# Mutating a minibinder against retinol-binding protein 1

Retinol-binding protein 1 carries retinol inside cells, and the version used here came from a jawed vertebrate.

Target sequence: MPVDFTGYWKMLANENFEEYLRALDVNVALRKIANLLKPDKEIVQEGDHMIIRTLSTFRNYIMDFQVGKEFEEDLTGIDDRKCMTTVSWDGDKLECVQKGEKEGRGWTQWIEGDELHLEMRVEGVVCKQVFKKVN

The site comprised the target's helical residues Val28, Ala29, Leu30, Lys32, Ile33 and Leu36, together with the loop residues Asn27, Leu37, Thr57, Phe58 and Arg59.

The starting minibinder, 87 residues long: SLDVEEAETILKLVREPNITADYIFDIIEALLAIFEDNKTPEVLRLIEKVLQAIFRKLKEKPENYSKEDMKEIKRRAKKLLKEVRAQ

Folding the sequences together gives this model.
Amino acid sequence: MPVDFTGYWKMLANENFEEYLRALDVNVALRKIANLLKPDKEIVQEGDHMIIRTLSTFRNYIMDFQVGKEFEEDLTGIDDRKCMTTVSWDGDKLECVQKGEKEGRGWTQWIEGDELHLEMRVEGVVCKQVFKKVN
Amino acid sequence: SLDVEEAETILKLVREPNITADYIFDIIEALLAIFEDNKTPEVLRLIEKVLQAIFRKLKEKPENYSKEDMKEIKRRAKKLLKEVRAQ
């Protein structure tokens, strides 16, 4: 039975985010600002339909998708690219592949107790984020 | 517009009650990056407003910062403020 990511989550940790953004060719001003932020995650999961809202005082980023179904992801506000993205279950984890210009782009998301863990990857660079559930 | 939103976001961050010296250094680096990318009068005014908020924070909560950190924050903030005002 798949895990339920539904909830409101506040950031606890954000490791190597500037290097991840640099690998995406994000300019230095935006990298510095993005690295100051501690966005929340608001997730609604209804079967294989998932809405993940990344919420900050600067920008919001919303993913709205069906697990297992490839979609065009518009990364405006991050690195301004488009990807052909598929999110799939791998056991209790969500695995995301973001096919496009950058190699090895994707992420893995899972739960450990009341912590949401997110590992984002691009071209061998790894960023790790951890969030705490606050409902 | 984009860089205006960036400066307003940073101003809100400076106003957090227990902001650390290291976070203030990161904010000054971000302000410098914004300044290098956008020198419109509106953005310059907002950068100055954030720098003044930093000076105010140091005055209101001097016990939160070491003497060395106070000196270095002031040095960096004053340097950027001088460059902003020279525009």
């Amino acid at each position: 039975m798949p895990v339920d990511f539904t909830g409101y989550w506040k950031m606890l940790a954000n490791e190597n985010f500037e290097e991840y953004l640099r690998a995406l060719d994000v300019n230095v001003a935006l990298r510095k600002i993005a690295n100051l932020l501690k966005p929340d995650k608001e997730i609604v999961q209804e079967g294989d339909h998932m809405i993940i809202r990344t919420l900050s005082t600067f920008r919001n980023y919303i993913m709205d998708f069906q697990v297992g179904k490839e979609f065009e992801e518009d990364l405006t506000g991050i690195d301004d690219r488009k990807c052909m993205t598929t999110v799939s279950w791998d056991g209790d984890k969500l695995e995301c592949v973001q096919k496009g210009e950058k190699e090895g782009r994707g992420w893995t998301q899972w739960i450990e107790g009341d912590e949401l863990h997110l590992e984002m990857r691009v071209e061998g660079v790894v960023c790790k984020q951890v969030f705490k559930k606050v409902n | 517009s984009l860089d205006v939103e960036e400066a307003e976001t940073i101003l809100k961050l400076v106003r957090e009650p227990n902001i650390t010296a290291d976070y203030i250094f990161d904010i000054i680096e971000a302000l410098l990056a914004i300044f290098e990318d956008n020198k419109t009068p509106e953005v310059l005014r907002l950068i100055e407003k954030v720098l003044q908020a930093i000076f105010r924070k140091l005055k209101e909560k001097p016990e939160n910062y070491s003497k060395e950190d106070m000196k270095e924050i002031k040095r960096r903030a004053k340097k950027l403020l001088k460059e902003v005002r020279a525009q």

All structures here are models of the binder with its target, and all binding outcomes are predictions drawn from them, not measurements. Each step was made on, and compared with, the baseline, meaning the best design up to that point.

## Step 1: A30D and A33W

Mutating two alanines in binder helix 2, A30D and A33W, was predicted to impair binding. One added a negative charge and the other a bulky ring. Neither the start nor this variant could be placed reliably on the target, so no contact explained the result, and both mutations were dropped.

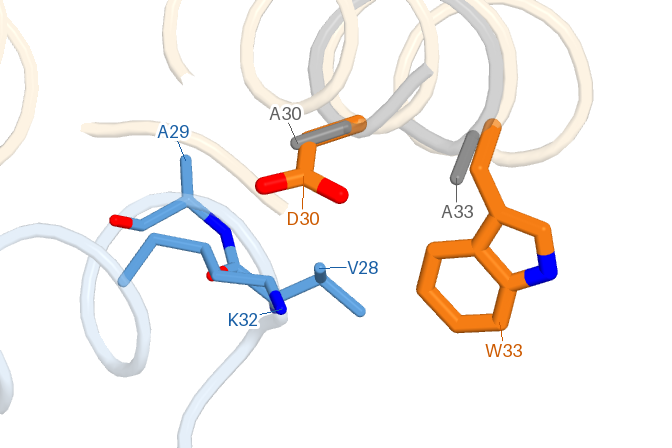
A30D and A33W near target Val28, Ala29 and Lys32, with the old binder overlaid on the new pose, old side chains gray, new ones orange and target residues blue. In every panel, a dashed line is a polar contact in that particular model; only those that persist from model to model count as bonds in the text.

## Step 2: I34M

With I34M in helix 2, the design was less likely to bind, by the model. Methionine is also hydrophobic but is more flexible than isoleucine. With the binding geometry still uncertain, the cause stayed open, and Ile34 was retained.

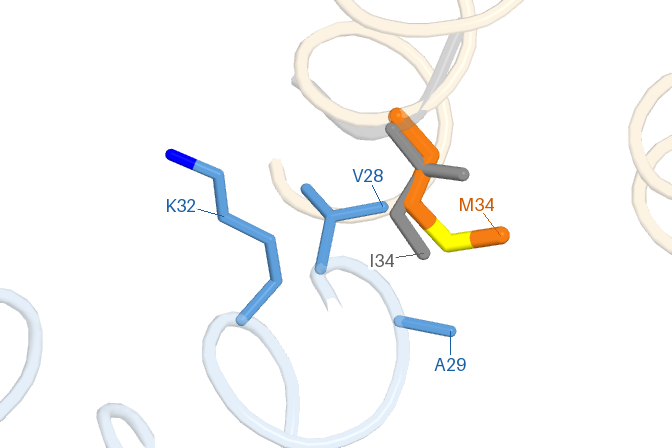
I34M beside target Val28, Ala29 and Lys32, with the old binder overlaid.

## Step 3: Y23P

Y23P, also in helix 2, was expected to reduce affinity and was discarded. Proline removes the aromatic ring and constrains the backbone, but without a dependable pose, neither effect could be tied to the outcome.

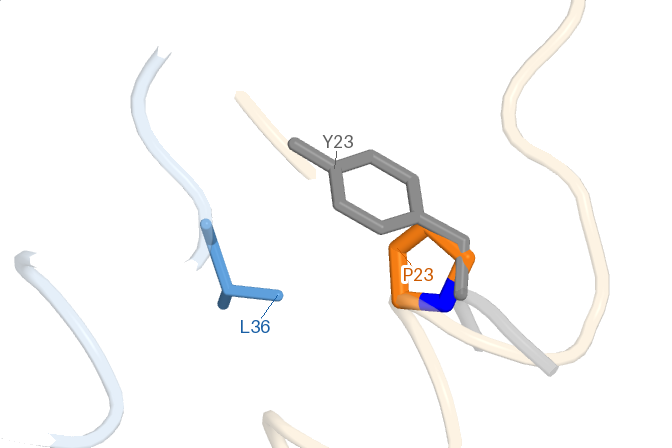
Y23P shown with target Leu36.

## Step 4: D26N and I34V

Together, D26N and I34V were predicted to impair binding. They neutralized a charge and shortened a hydrophobic side chain on helix 2. The interface remained unresolved and their effects could not be separated, so neither was kept.

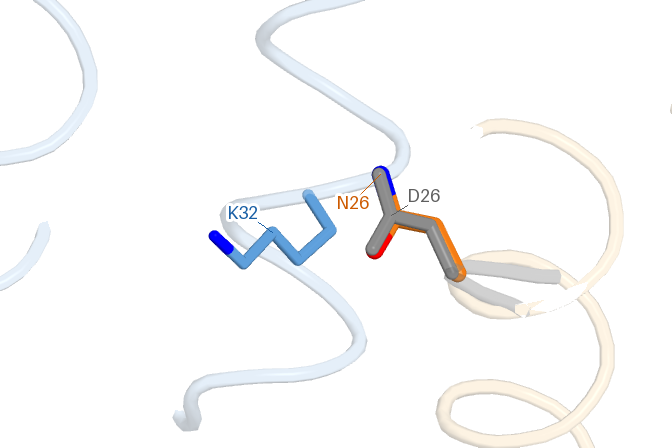
D26N and target Lys32, with the old binder overlaid.

## Step 5: E5L and L13M

The helix 1 pair E5L and L13M made binding less likely, by the model. An acid became hydrophobic and a branched side chain became linear, but no trustworthy contacts emerged to interpret. The baseline stood.

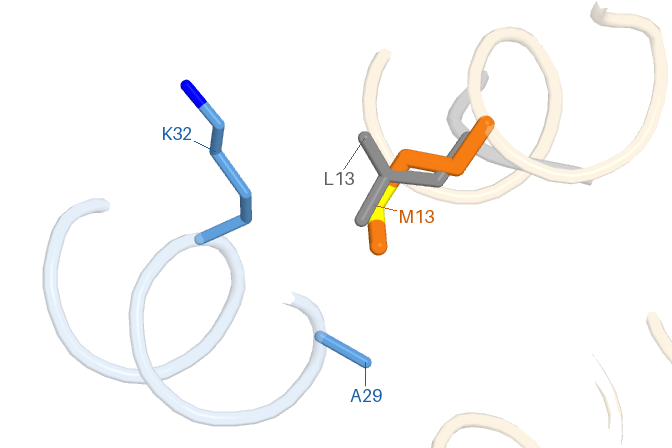
L13M near target Ala29 and Lys32, with the old binder overlaid.

## Step 6: D37T

Affinity was expected to fall with D37T, which put a neutral, beta-branched residue in place of an acid in helix 2. The binder's placement was again too uncertain to say why, and Asp37 stayed.

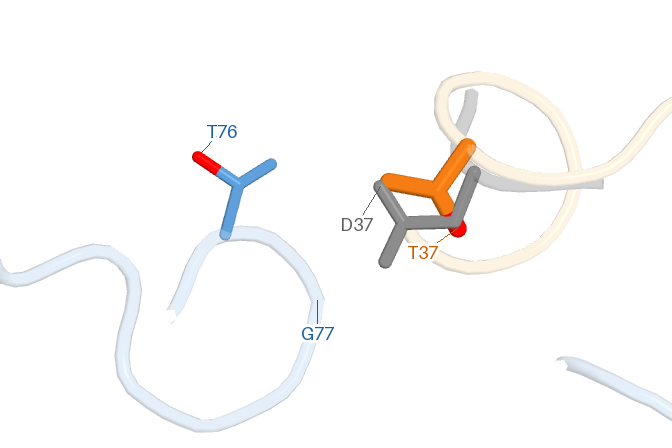
D37T with target Thr76 and Gly77, the old binder superimposed.

## Step 7: I10V

I10V trimmed one carbon from a helix 1 side chain and was predicted to impair binding. There was no settled interface to explain this, and the mutation was set aside.

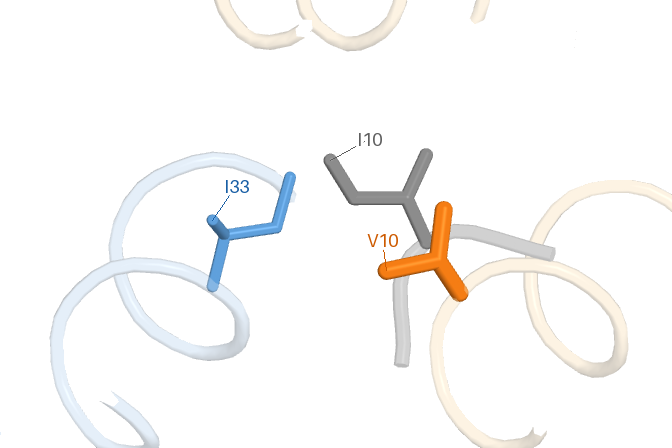
I10V beside target Ile33, with the old binder overlaid.

## Step 8: A33L

A33L in helix 2 was expected to reduce affinity. Like the tryptophan in step 1, leucine added bulk, hinting that space here was limited, although no reliable pose backed that inference. The start remained the baseline.

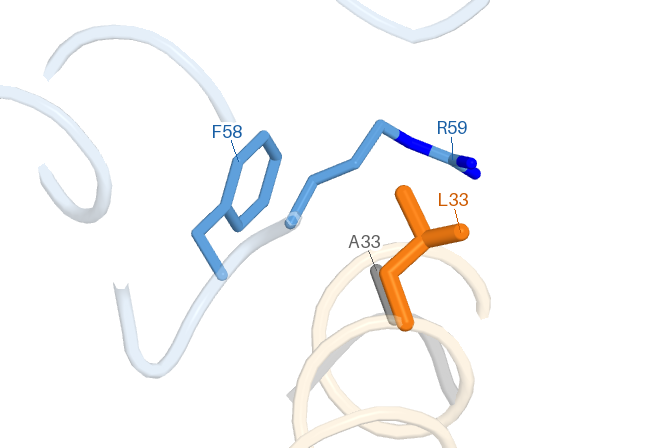
A33L with target Phe58 and Arg59, the old binder superimposed.

## Step 9: E6A

E6A in helix 1 was predicted to improve binding greatly. The binder now adopted a well-defined pose, with its Ala6 resting against target Ile33. Burying a carboxylate against hydrophobic side chains strips away its water without offering a charged partner, so Glu6 had probably obstructed this arrangement. E6A entered the baseline.

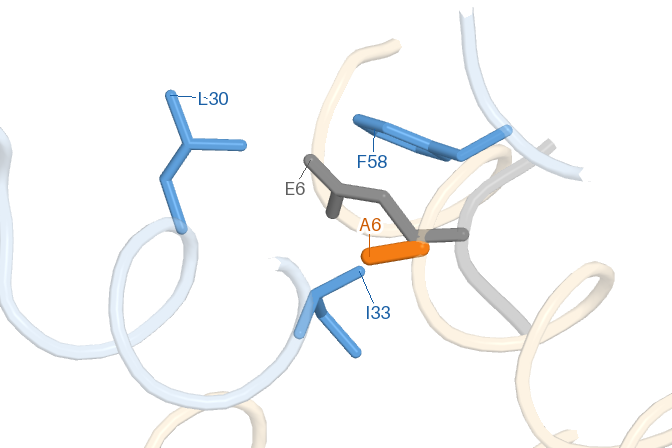
E6A among target Leu30, Ile33 and Phe58.

## Step 10: Y23Q

Y23Q made the design far less likely to bind, by the model. Binder Tyr23 had both packed against target Leu36 and hydrogen-bonded to its backbone, whereas Gln23 kept only the packing.

The change spread across the interface. Binder Ala6, Ile10 and Ala30 lost contact with target Ile33, Leu36 and Lys32, respectively. Binder Asp26 and Glu29 now met target Lys32, with Asp26 forming a salt bridge, but this apparently did not compensate. The baseline kept Tyr23.

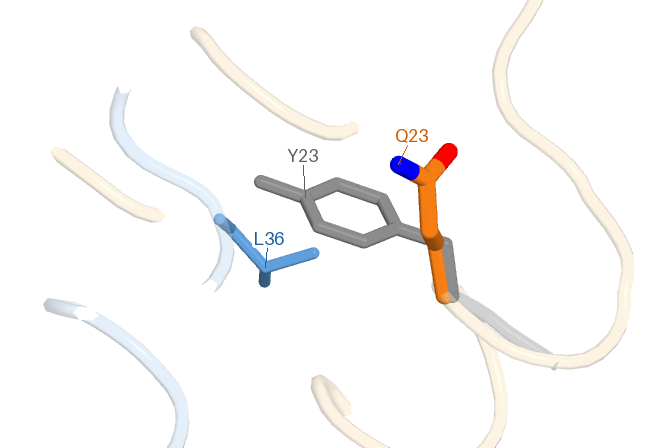
Y23Q beside target Leu36, with the old binder overlaid.

## Step 11: A6L

A6L left predicted binding about the same. Where binder Ala6 had touched only target Ile33, leucine also reached Ala29, Leu30 and Phe58. Elsewhere, binder Lys12 met target Thr57, and binder Asp26 gained contact with target Leu36 as binder Ile10 and Ile27 lost it. These gains and losses may have cancelled, and the baseline was unchanged.

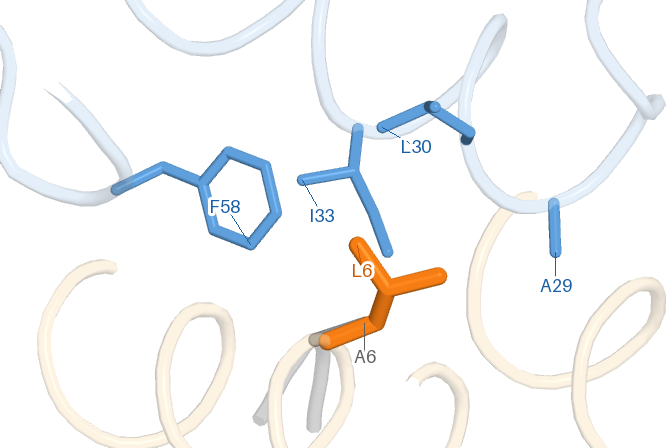
A6L with target Ala29, Leu30, Ile33 and Phe58.

## Step 12: L13V

L13V in helix 1 was expected to reduce affinity. Binder Leu13 had lain against target Leu36, while valine only grazed target Thr57. The shorter side chain probably could not reach its hydrophobic partner, so Leu13 stayed.

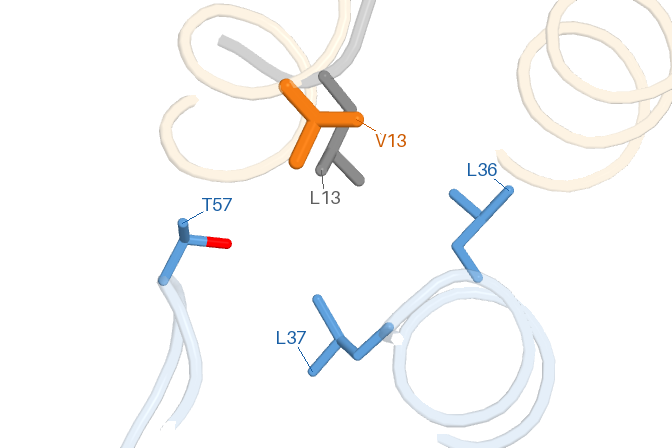
L13V near target Leu36, Leu37 and Thr57.

## Step 13: A6L and Y23Q

Combining A6L with Y23Q was predicted to improve binding. Binder Leu6 again extended beyond target Ile33 to Ala29, Leu30 and Phe58, and binder Gln23 touched target Leu36 without tyrosine's hydrogen bond. Binder Asp26 gained packing and a salt bridge with target Lys32, binder Ala30 switched from that lysine to target Ala29, and binder Ile10 lost target Leu36.

Alone on the same baseline, one mutation had been neutral and the other strongly unfavorable, so their effects were not additive. Plausibly, leucine held helix 1 against the target while helix 2 engaged Lys32, something alanine had been too short to do in step 10. Both were carried forward.

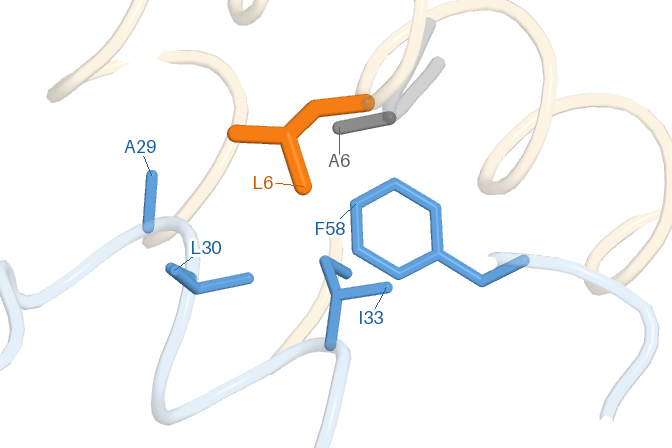
A6L among target Ala29, Leu30, Ile33 and Phe58.

## Step 14: T9V and A53V

T9V in helix 1 and A53V in helix 3 together made binding less likely, by the model. Binder Val9 contacted target Phe58 as threonine had, and position 53 had no consistent target contact with either side chain. Binder Leu6 did lose target Leu30, which may have contributed, but neither mutation could be singled out. Both were dropped.

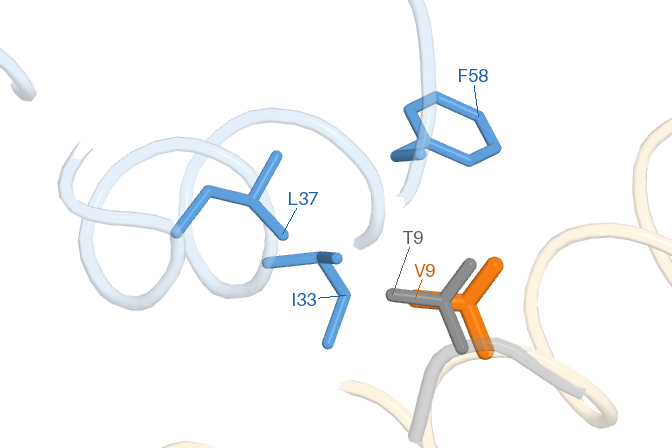
T9V with target Ile33, Leu37 and Phe58.

## Step 15: I10A

I10A was expected to enhance affinity greatly, and it joined the baseline. Binder Ile10 had packed against target Ile33, which alanine merely brushed, so the contacts alone did not explain the gain. Alanine favors helices and lacks the beta branch shared by isoleucine and valine, which might have let helix 1 seat more comfortably. That would fit the failure of I10V to help, although step 7 used a different baseline.

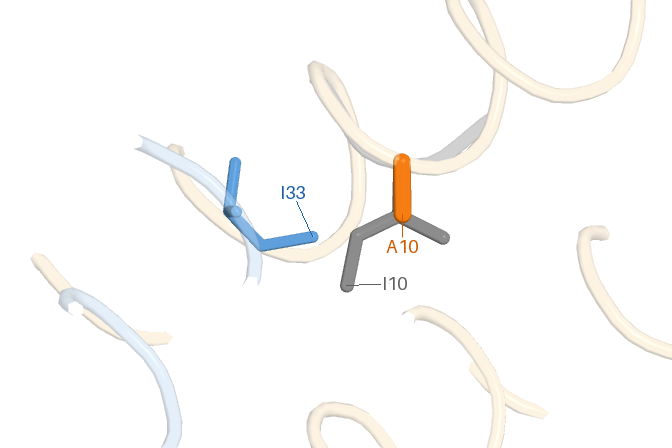
I10A beside target Ile33.

## Step 16: L2M and T9V

Predicted affinity hardly moved with L2M and T9V in helix 1. Binder Leu2 had skimmed target Asn27, Phe58 and Arg59, whereas methionine settled against Arg59. Binder Val9 kept threonine's contacts with target Ile33 and Phe58, consistent with their similar shapes. Neither mutation was adopted.

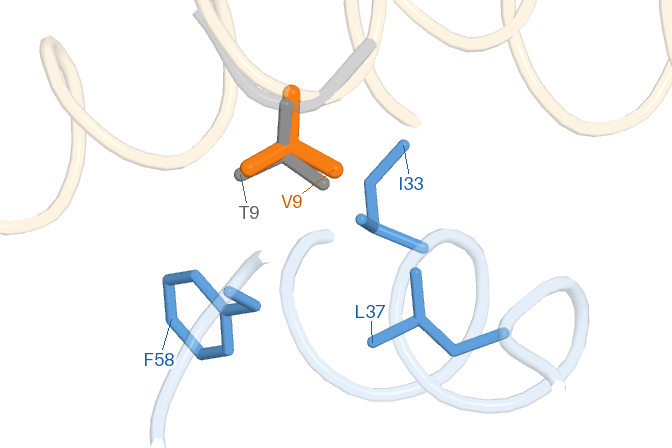
T9V near target Ile33, Leu37 and Phe58.

## Step 17: E5R

After the charge reversal E5R in helix 1, the design was about as likely to bind, by the model. Binder Glu5 had formed a salt bridge with target Arg59. Arginine brought a like charge close to that residue but hydrogen-bonded to the backbone of target Phe58, perhaps offsetting the cost. Glu5 was retained.

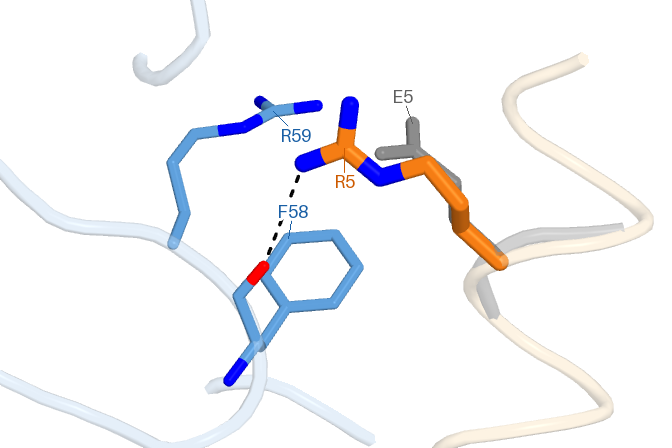
E5R with target Phe58 and Arg59.

## The final design and what the target wants

The best design came from step 15. It differed from the start by E6L, I10A and Y23Q, and was predicted to bind far better, through a confidently modeled interface.

Final sequence: SLDVELAETALKLVREPNITADQIFDIIEALLAIFEDNKTPEVLRLIEKVLQAIFRKLKEKPENYSKEDMKEIKRRAKKLLKEVRAQ

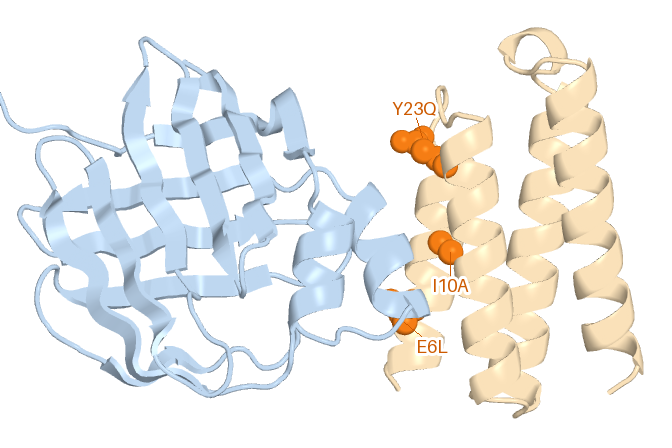
The whole final complex, with the target pale blue, the binder pale orange and the E6L, I10A and Y23Q side chains as orange spheres.

The predictions favored two binder helices covering the target's hydrophobic surface. On helix 1, that meant a nonpolar residue at position 6, with leucine spanning target Ala29, Leu30, Ile33 and Phe58. It also meant a compact Thr9 against target Ile33 and Phe58, a small Ala10, and a Leu13 long enough to reach target Ile33 and Leu36.

On helix 2, binder Gln23 and Ile27 met target Leu36, while binder Ala30, Ala33 and Ile34 gathered around target Ala29. Acids complemented the flanking positive charges, with binder Asp26 and Glu29 pairing with target Lys32. Binder Glu5 paired with target Arg59, although arginine served about equally well there.

The predictions argued against glutamate at binder position 6, beta-branched bulk at 10, a shorter side chain at 13 and, more tentatively, large residues at 33. They favored glutamine over tyrosine at position 23 only when leucine occupied position 6.